The surface this binder covers is a patch of exposed hydrophobic side chains, spread over a few strands and a cysteine-bearing loop and rimmed by charged and polar residues. It belongs to an NADH dehydrogenase from unclassified Nitrospirota, possibly a single domain of that protein.

Target sequence: MNDTLDKIVADYRDNGGNVISLLQETQEAFGYIPREAVDYFSAQLGIAPSRFYGVATFYSQFRLNPTGKNKIIACCGTACHVRGAERILSGIKRELSLAEEEETTQDKEFTVEKVACLGFCSFAPVVLINGEVHGKTNADPILKEIRKLKNK

Starting binder, a 70-residue helical minibinder: HRRLLREAREIAREADRIFNDEEKKEFAKSAIKMQKAAQKVESKRSYKRFLRRKNEMDEVFERILERKAA

Here is the predicted structure of the unmutated complex.
Amino acid sequence: MNDTLDKIVADYRDNGGNVISLLQETQEAFGYIPREAVDYFSAQLGIAPSRFYGVATFYSQFRLNPTGKNKIIACCGTACHVRGAERILSGIKRELSLAEEEETTQDKEFTVEKVACLGFCSFAPVVLINGEVHGKTNADPILKEIRKLKNK
Amino acid sequence: HRRLLREAREIAREADRIFNDEEKKEFAKSAIKMQKAAQKVESKRSYKRFLRRKNEMDEVFERILERKAA
């Protein structure tokens, strides 16, 4: 972690002090803006943490909460009228003990996201697990994969 | 960016019609990344990211077509 943060601090100093760019590099490296990173930048650069959080909360691209180690993206939406896809998403959230509005598990092992369907209907429902595409799927195979990841 | 999304839907519909399952898996990854970027368009920067993802999806579509023709 600190080696990466040191590089980001160096880039900030070399580029004339652009907090937006610093936060972008941080999110690219970690998937979100860790509290530890903000504290480190504050100490190294003498900038109040509130300035970093002010910028991070103003721009919607920045994520202040950790993303899960395993990333699940469910392609489901009403445009394709794929009821199985909604059932899959509900099953995933139930398996991971996530409320409807929650995306990341408390232990930071999983993040679940939903995307609108593009009309790729004969391949639907589609679920990405860590970048691997599962097309024409249903809840049982997806839950089996999730349970395997829980045991790793 | 609505026009580009309409074009993306047309490309996805054609891919759905003519690609086999392995080709669909290859295309779907880029299509989902494009759709995720489209849902997050709020600024000039996020619009540029969407454009980049759309172009990548188009390139994957064309690459698969070229492979099928070979």

The binder's second helix lies along the target's F120, F123, I73 and V115, while its first helix reaches S122. Each variant is compared with the template, the best design so far. All structures and outcomes here are computational predictions, not measurements.

The first variant carries L5->M, K33->L and E42->Q, in helix 1, helix 2 and the following loop. None of the old residues touches the target steadily. With these edits applied, binding is predicted to be enhanced, and the variant becomes the template. M5 grazes the target's L118, L33 its I73 and L128, and Q42 its Q61. Leucine plausibly suits that hydrophobic edge better than lysine, but the contacts are faint and no single edit can be credited.

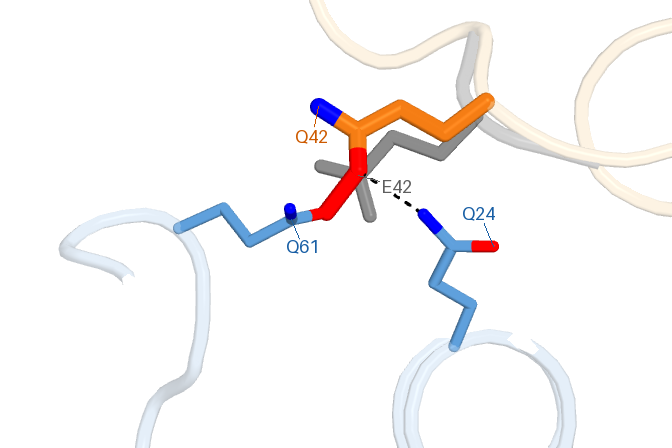
E42->Q near the target's Q24 and Q61, with the old side chain gray, the new one orange and target residues blue. Each close-up shows one of several predicted models, with close polar atoms joined by dashes; the text counts only contacts that most of the models share.

D16->Y replaces a helix 1 aspartate that rests against the target's F120 and S122 and hydrogen-bonds to the serine's side chain and backbone. The model reports impaired binding, so the template stays. The variant cannot be placed reliably on the target. A bulky ring probably cannot reproduce the short-range hydrogen bonds of a compact carboxylate.

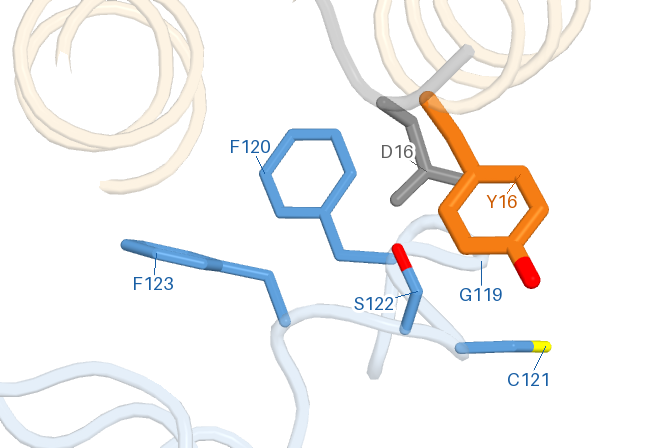
D16->Y beside target residues G119 through F123.

F27->H and Q35->D both alter helix 2. F27 leans on the target's F120, while Q35 touches A116 and L118 and hydrogen-bonds to the A116 backbone. Our model estimates that the pair greatly diminishes binding, and it is discarded. No dependable pose emerges. Histidine is more polar than phenylalanine, and aspartate puts a charge beside hydrophobic groups, so either could be responsible.

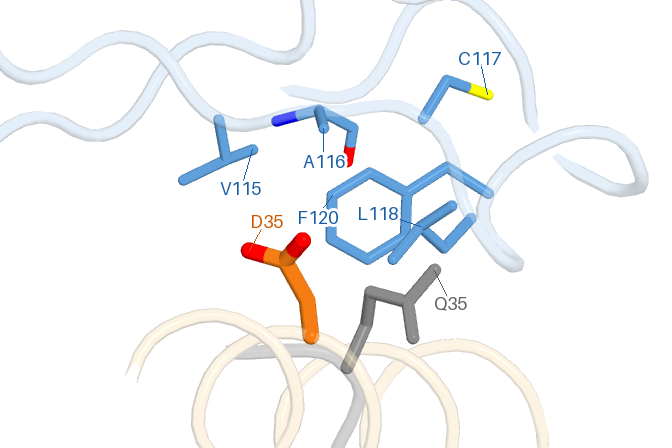
Q35->D beside target residues V115 through L118 and F120.

D21->Q removes a helix 2 charge that forms a salt bridge with the target's K136. For this edit, predicted binding is steady, and the template is unchanged. Q21 only brushes F123 and K136, while the binder's Q42 gains a hydrogen bond to the target's S60. The salt bridge seems dispensable, as ion pairs exposed to water often are.

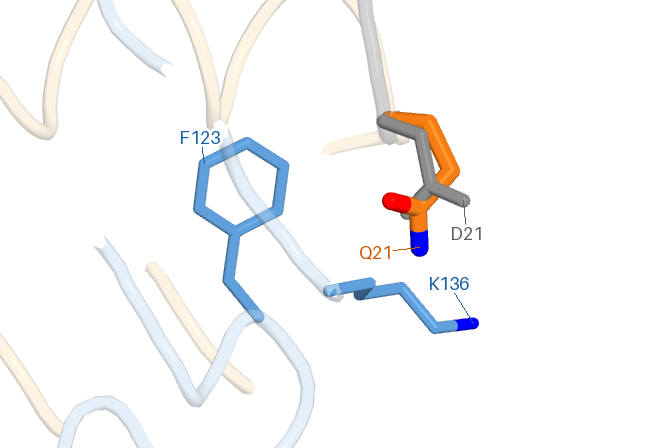
D21->Q near the target's F123 and K136.

R13->K and S43->K introduce lysines in helix 1 and in the loop after helix 2. R13 skims the target's G119, and S43 has no lasting contact. The computed effect on binding is severely detrimental, and neither edit is kept. The model finds no convincing bound arrangement. The sparse original contacts do not explain so large a loss.

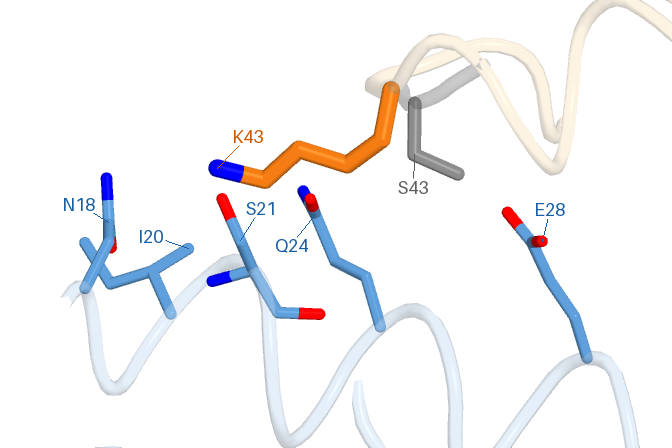
S43->K, overlaid on the earlier pose, near the target's N18, I20, S21, Q24 and E28.

K24->M changes a helix 2 lysine that lies against the target's F120 and F123 and hydrogen-bonds to S122. This variant gives a predicted affinity gain and becomes the template. M24 keeps both aromatic contacts without the hydrogen bond. Nearby, the binder's K29 gains contacts with G131 and V133, and A31 meets F120, while K25 leaves F123 and F27 leaves F120. Methionine likely supplies a similarly long, flexible chain without the cost of holding a charge against the rings.

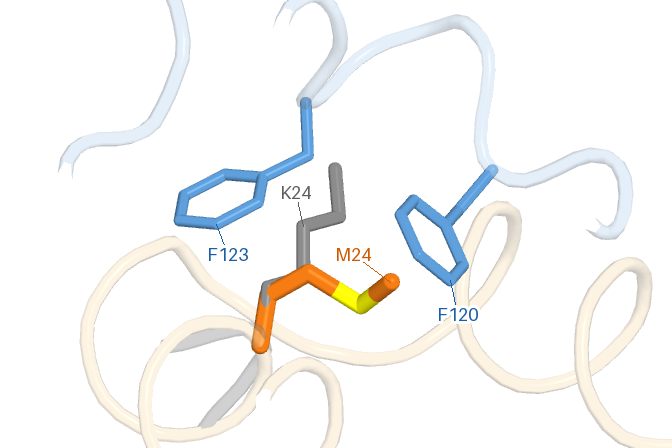
K24->M against the target's F120 and F123.

R2->S alters a helix 1 residue with no steady contact. It comes with K36->E in helix 2, where the lysine touches the target's V115 and forms a salt bridge with E113. With both applied, binding is expected to be enhanced, and both carry forward. S2 also makes no steady contact. E36 still touches V115 and now pairs with the target's K71, although it sits near the like-charged E113. The binder's K40 comes close to K71, another like charge, and Q35 loses its bond to A116. The new ion pair may be the reason, but it is not tested alone.

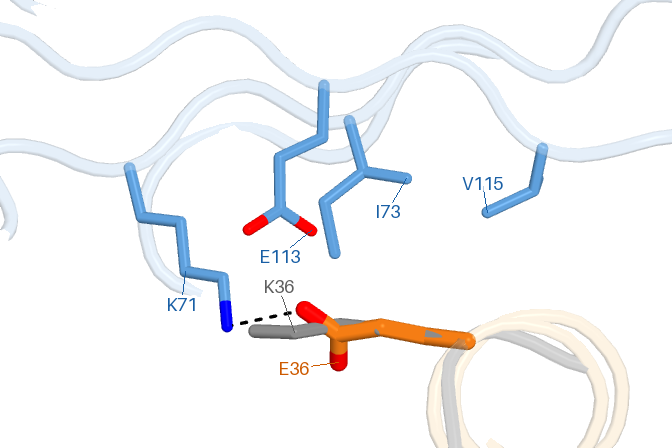
K36->E among the target's K71, I73, E113 and V115.

E36->D shortens the binder's partner for K71, and Q42->L replaces a loop glutamine that now touches and hydrogen-bonds to the target's Q61. The model returns greatly impaired binding, and the template stands. No trustworthy pose is found. Aspartate may fall short of K71, and leucine's side chain cannot hydrogen-bond, so two polar links could be failing together.

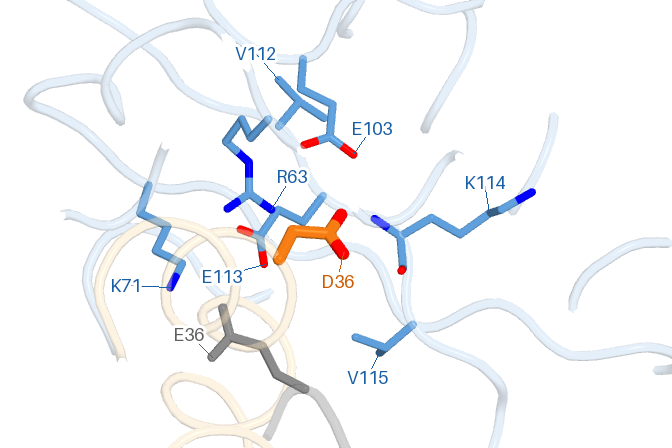
E36->D, overlaid on the earlier pose, near target residues including R63, K71, E113 and V115.

E10->R and I18->T change helix 1 positions that have no regular contact with the target. Our model estimates essentially unchanged binding, so they are not adopted. Neither new residue engages the target, though the binder's Q35 recovers its bond to A116. Even a charge reversal seems tolerable away from the interface.

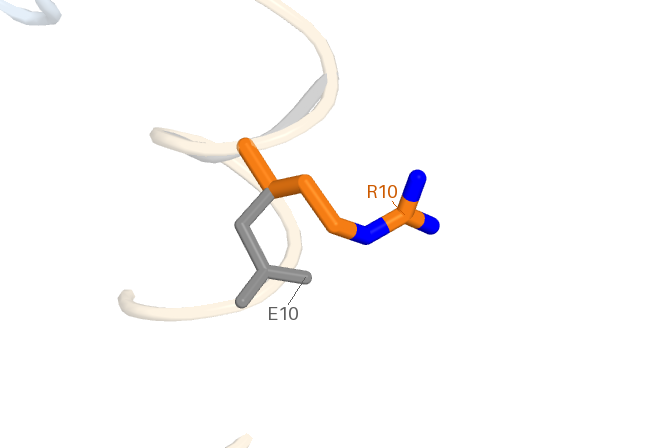
E10->R, with no target residue close enough to draw.

L4->P in helix 1 and F61->Y in helix 3 also replace residues without steady target contacts. For this pair, predicted binding is higher, and the variant takes over as the template. Neither new side chain settles on the target. Q35 regains its bond to A116, but that also happens in the previous variant without benefit. The contacts leave the gain unexplained, though an effect on the binder's own fold is possible.

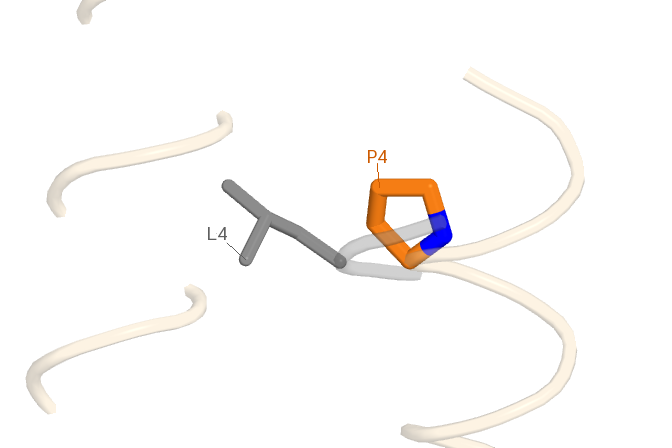
L4->P, with no target residue in drawing range.

H1->P, E10->R and E22->D fall at the N-terminus, in helix 1 and in helix 2, all at positions that do not engage the target. Their modelled effect on binding is neutral, and the template is retained. The new residues likewise stay clear. A hydrogen bond from the binder's Q42 backbone to the target's Q24 disappears, apparently at little cost.

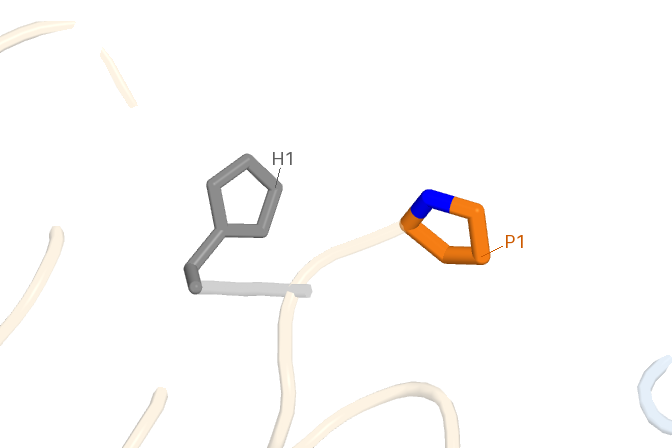
H1->P, with no target residue near enough to show.

K25->R exchanges a helix 2 lysine, which rests on the target's F123 and V133, for another long cation. Predicted affinity is at parity, so lysine stays. R25 touches only V133, and the binder's S46 backbone loses a hydrogen bond to the target's E28. Either chain seems adequate at this edge of the patch.

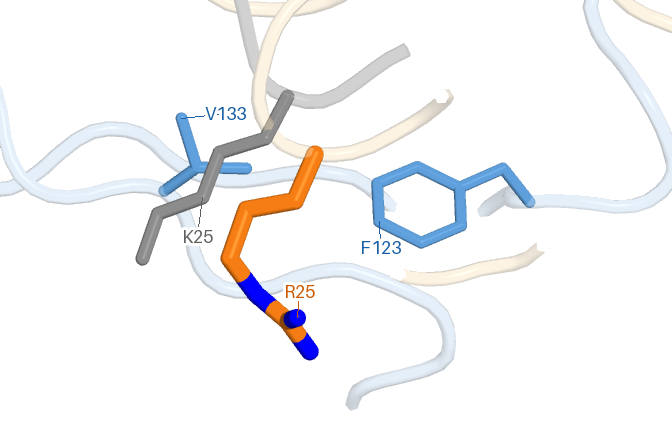
K25->R beside the target's F123 and V133.

I32->V trims a helix 2 residue nestled among the target's I73, C75, F120, V126 and L128. With this edit applied, binding is predicted to be maintained, and the template keeps isoleucine. V32 retains I73, C75 and L128. Among other shifts, the binder's F27 returns to F120, and its R45 moves from the target's E28 to Y59. Small adjustments of the pose may offset the missing methyl group.

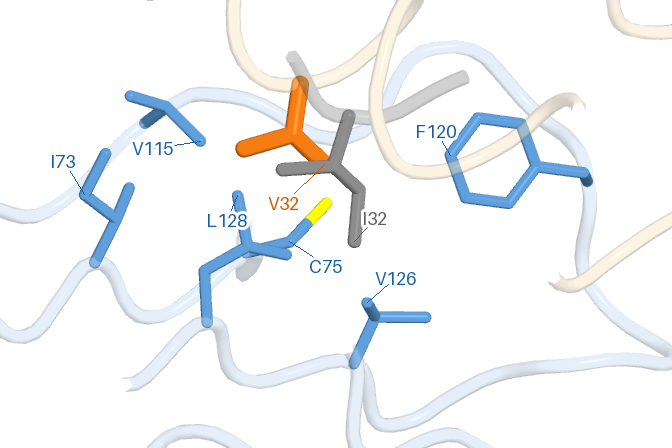
I32->V among the target's I73, C75, V115, F120, V126 and L128.

A12->L enlarges a helix 1 alanine that touches the target's L118. Q35->L replaces the glutamine that lies along V115, A116 and L118 and bonds to the A116 backbone. The model indicates impaired binding, and both are dropped. L12 adds a contact with F120, but L35 keeps only L118. The binder's K29 also loses G131 and V133, and L33 loses L128. Leucine may fit position 35 less well than glutamine, or extra bulk at 12 may displace helix 2.

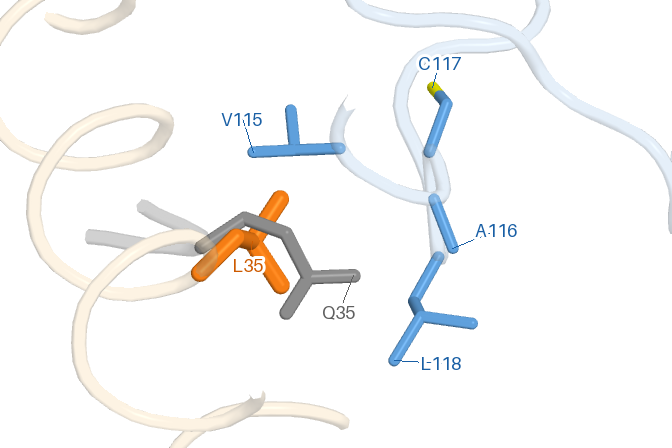
Q35->L beside target residues V115 through L118.

A28->L enlarges a helix 2 alanine set against the target's F120 and F123, while Q35->N shortens the glutamine lying along V115, A116 and L118. Our model estimates sharply diminished binding, so the template holds. L28 additionally reaches V126 and V133. N35 keeps the backbone bond and L118 but no longer packs against V115 or A116. The binder's I32 loses F120, and K29 loses G131 and V133. Leucine may wedge the helix away despite its added contacts, though the shorter amide could also be to blame.

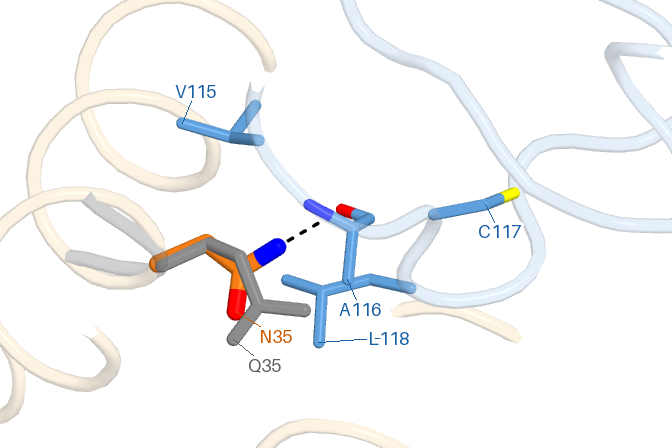
Q35->N beside target residues V115 through L118.

A31->S and Q39->D both lie in helix 2. A31 touches the target's F120, while Q39 rests on V115 and hydrogen-bonds to the backbone of K114 and A116. For this pair, computed binding is lower, and it is not kept. S31 still meets F120, but D39 holds only the A116 bond, and the binder's Q35 loses its own. Aspartate probably lacks glutamine's reach and hydrogen-bond donor, and a hydroxyl may suit F120 poorly.

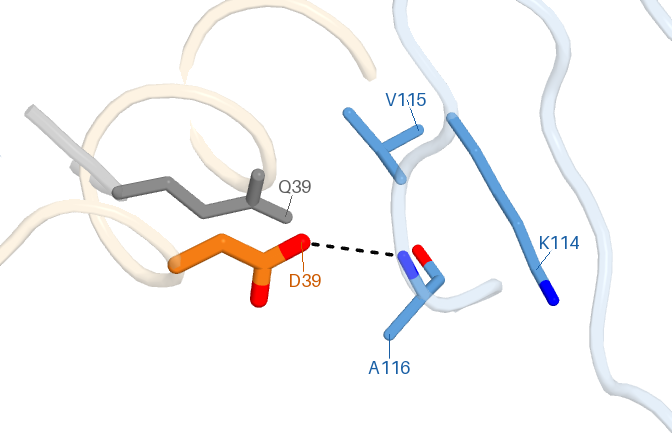
Q39->D beside the target's K114, V115 and A116.

The best design overall is the template from the tenth variant, carrying R2->S, L4->P, L5->M, K24->M, K33->L, K36->E, E42->Q and F61->Y. It is predicted to bind far better than the start, with a confidently modelled interface.

Final sequence: HSRPMREAREIAREADRIFNDEEMKEFAKSAILMQEAAQKVQSKRSYKRFLRRKNEMDEVYERILERKAA

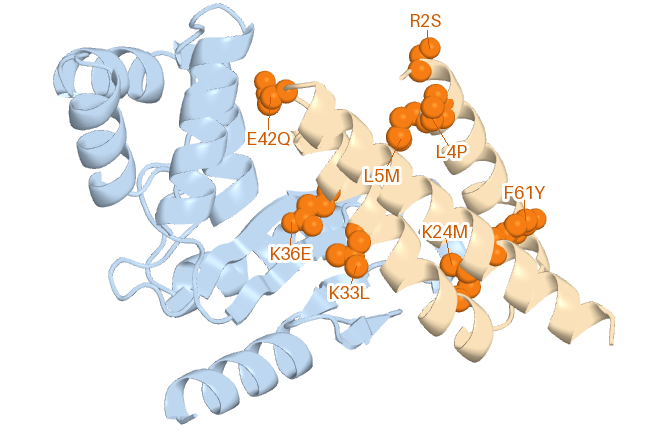
The final complex, with the target pale blue, the binder pale orange and side chains that differ from the start as orange spheres.

The predictions favor a helix that lays nonpolar side chains across the target's F120, F123 and neighboring strands: methionine over lysine at binder position 24, and isoleucine or valine at 32. They also favor keeping aspartate at 16, rather than tyrosine, to hydrogen-bond with the target's S122.

Evidence from combined edits is less certain. It favors alanines at binder positions 12, 28 and 31, glutamines at 35 and 39 along the target's K114 to L118, glutamate at 36 facing K71, and glutamine at 42 beside Q61. The binder's R13, F27 and S43 are also safest left alone, whereas positions 21 and 25 accept similar residues. The changes to avoid, on these predictions, are added bulk where the helices sit close to the target and shortened or nonpolar replacements for the long polar side chains at 35, 36, 39 and 42.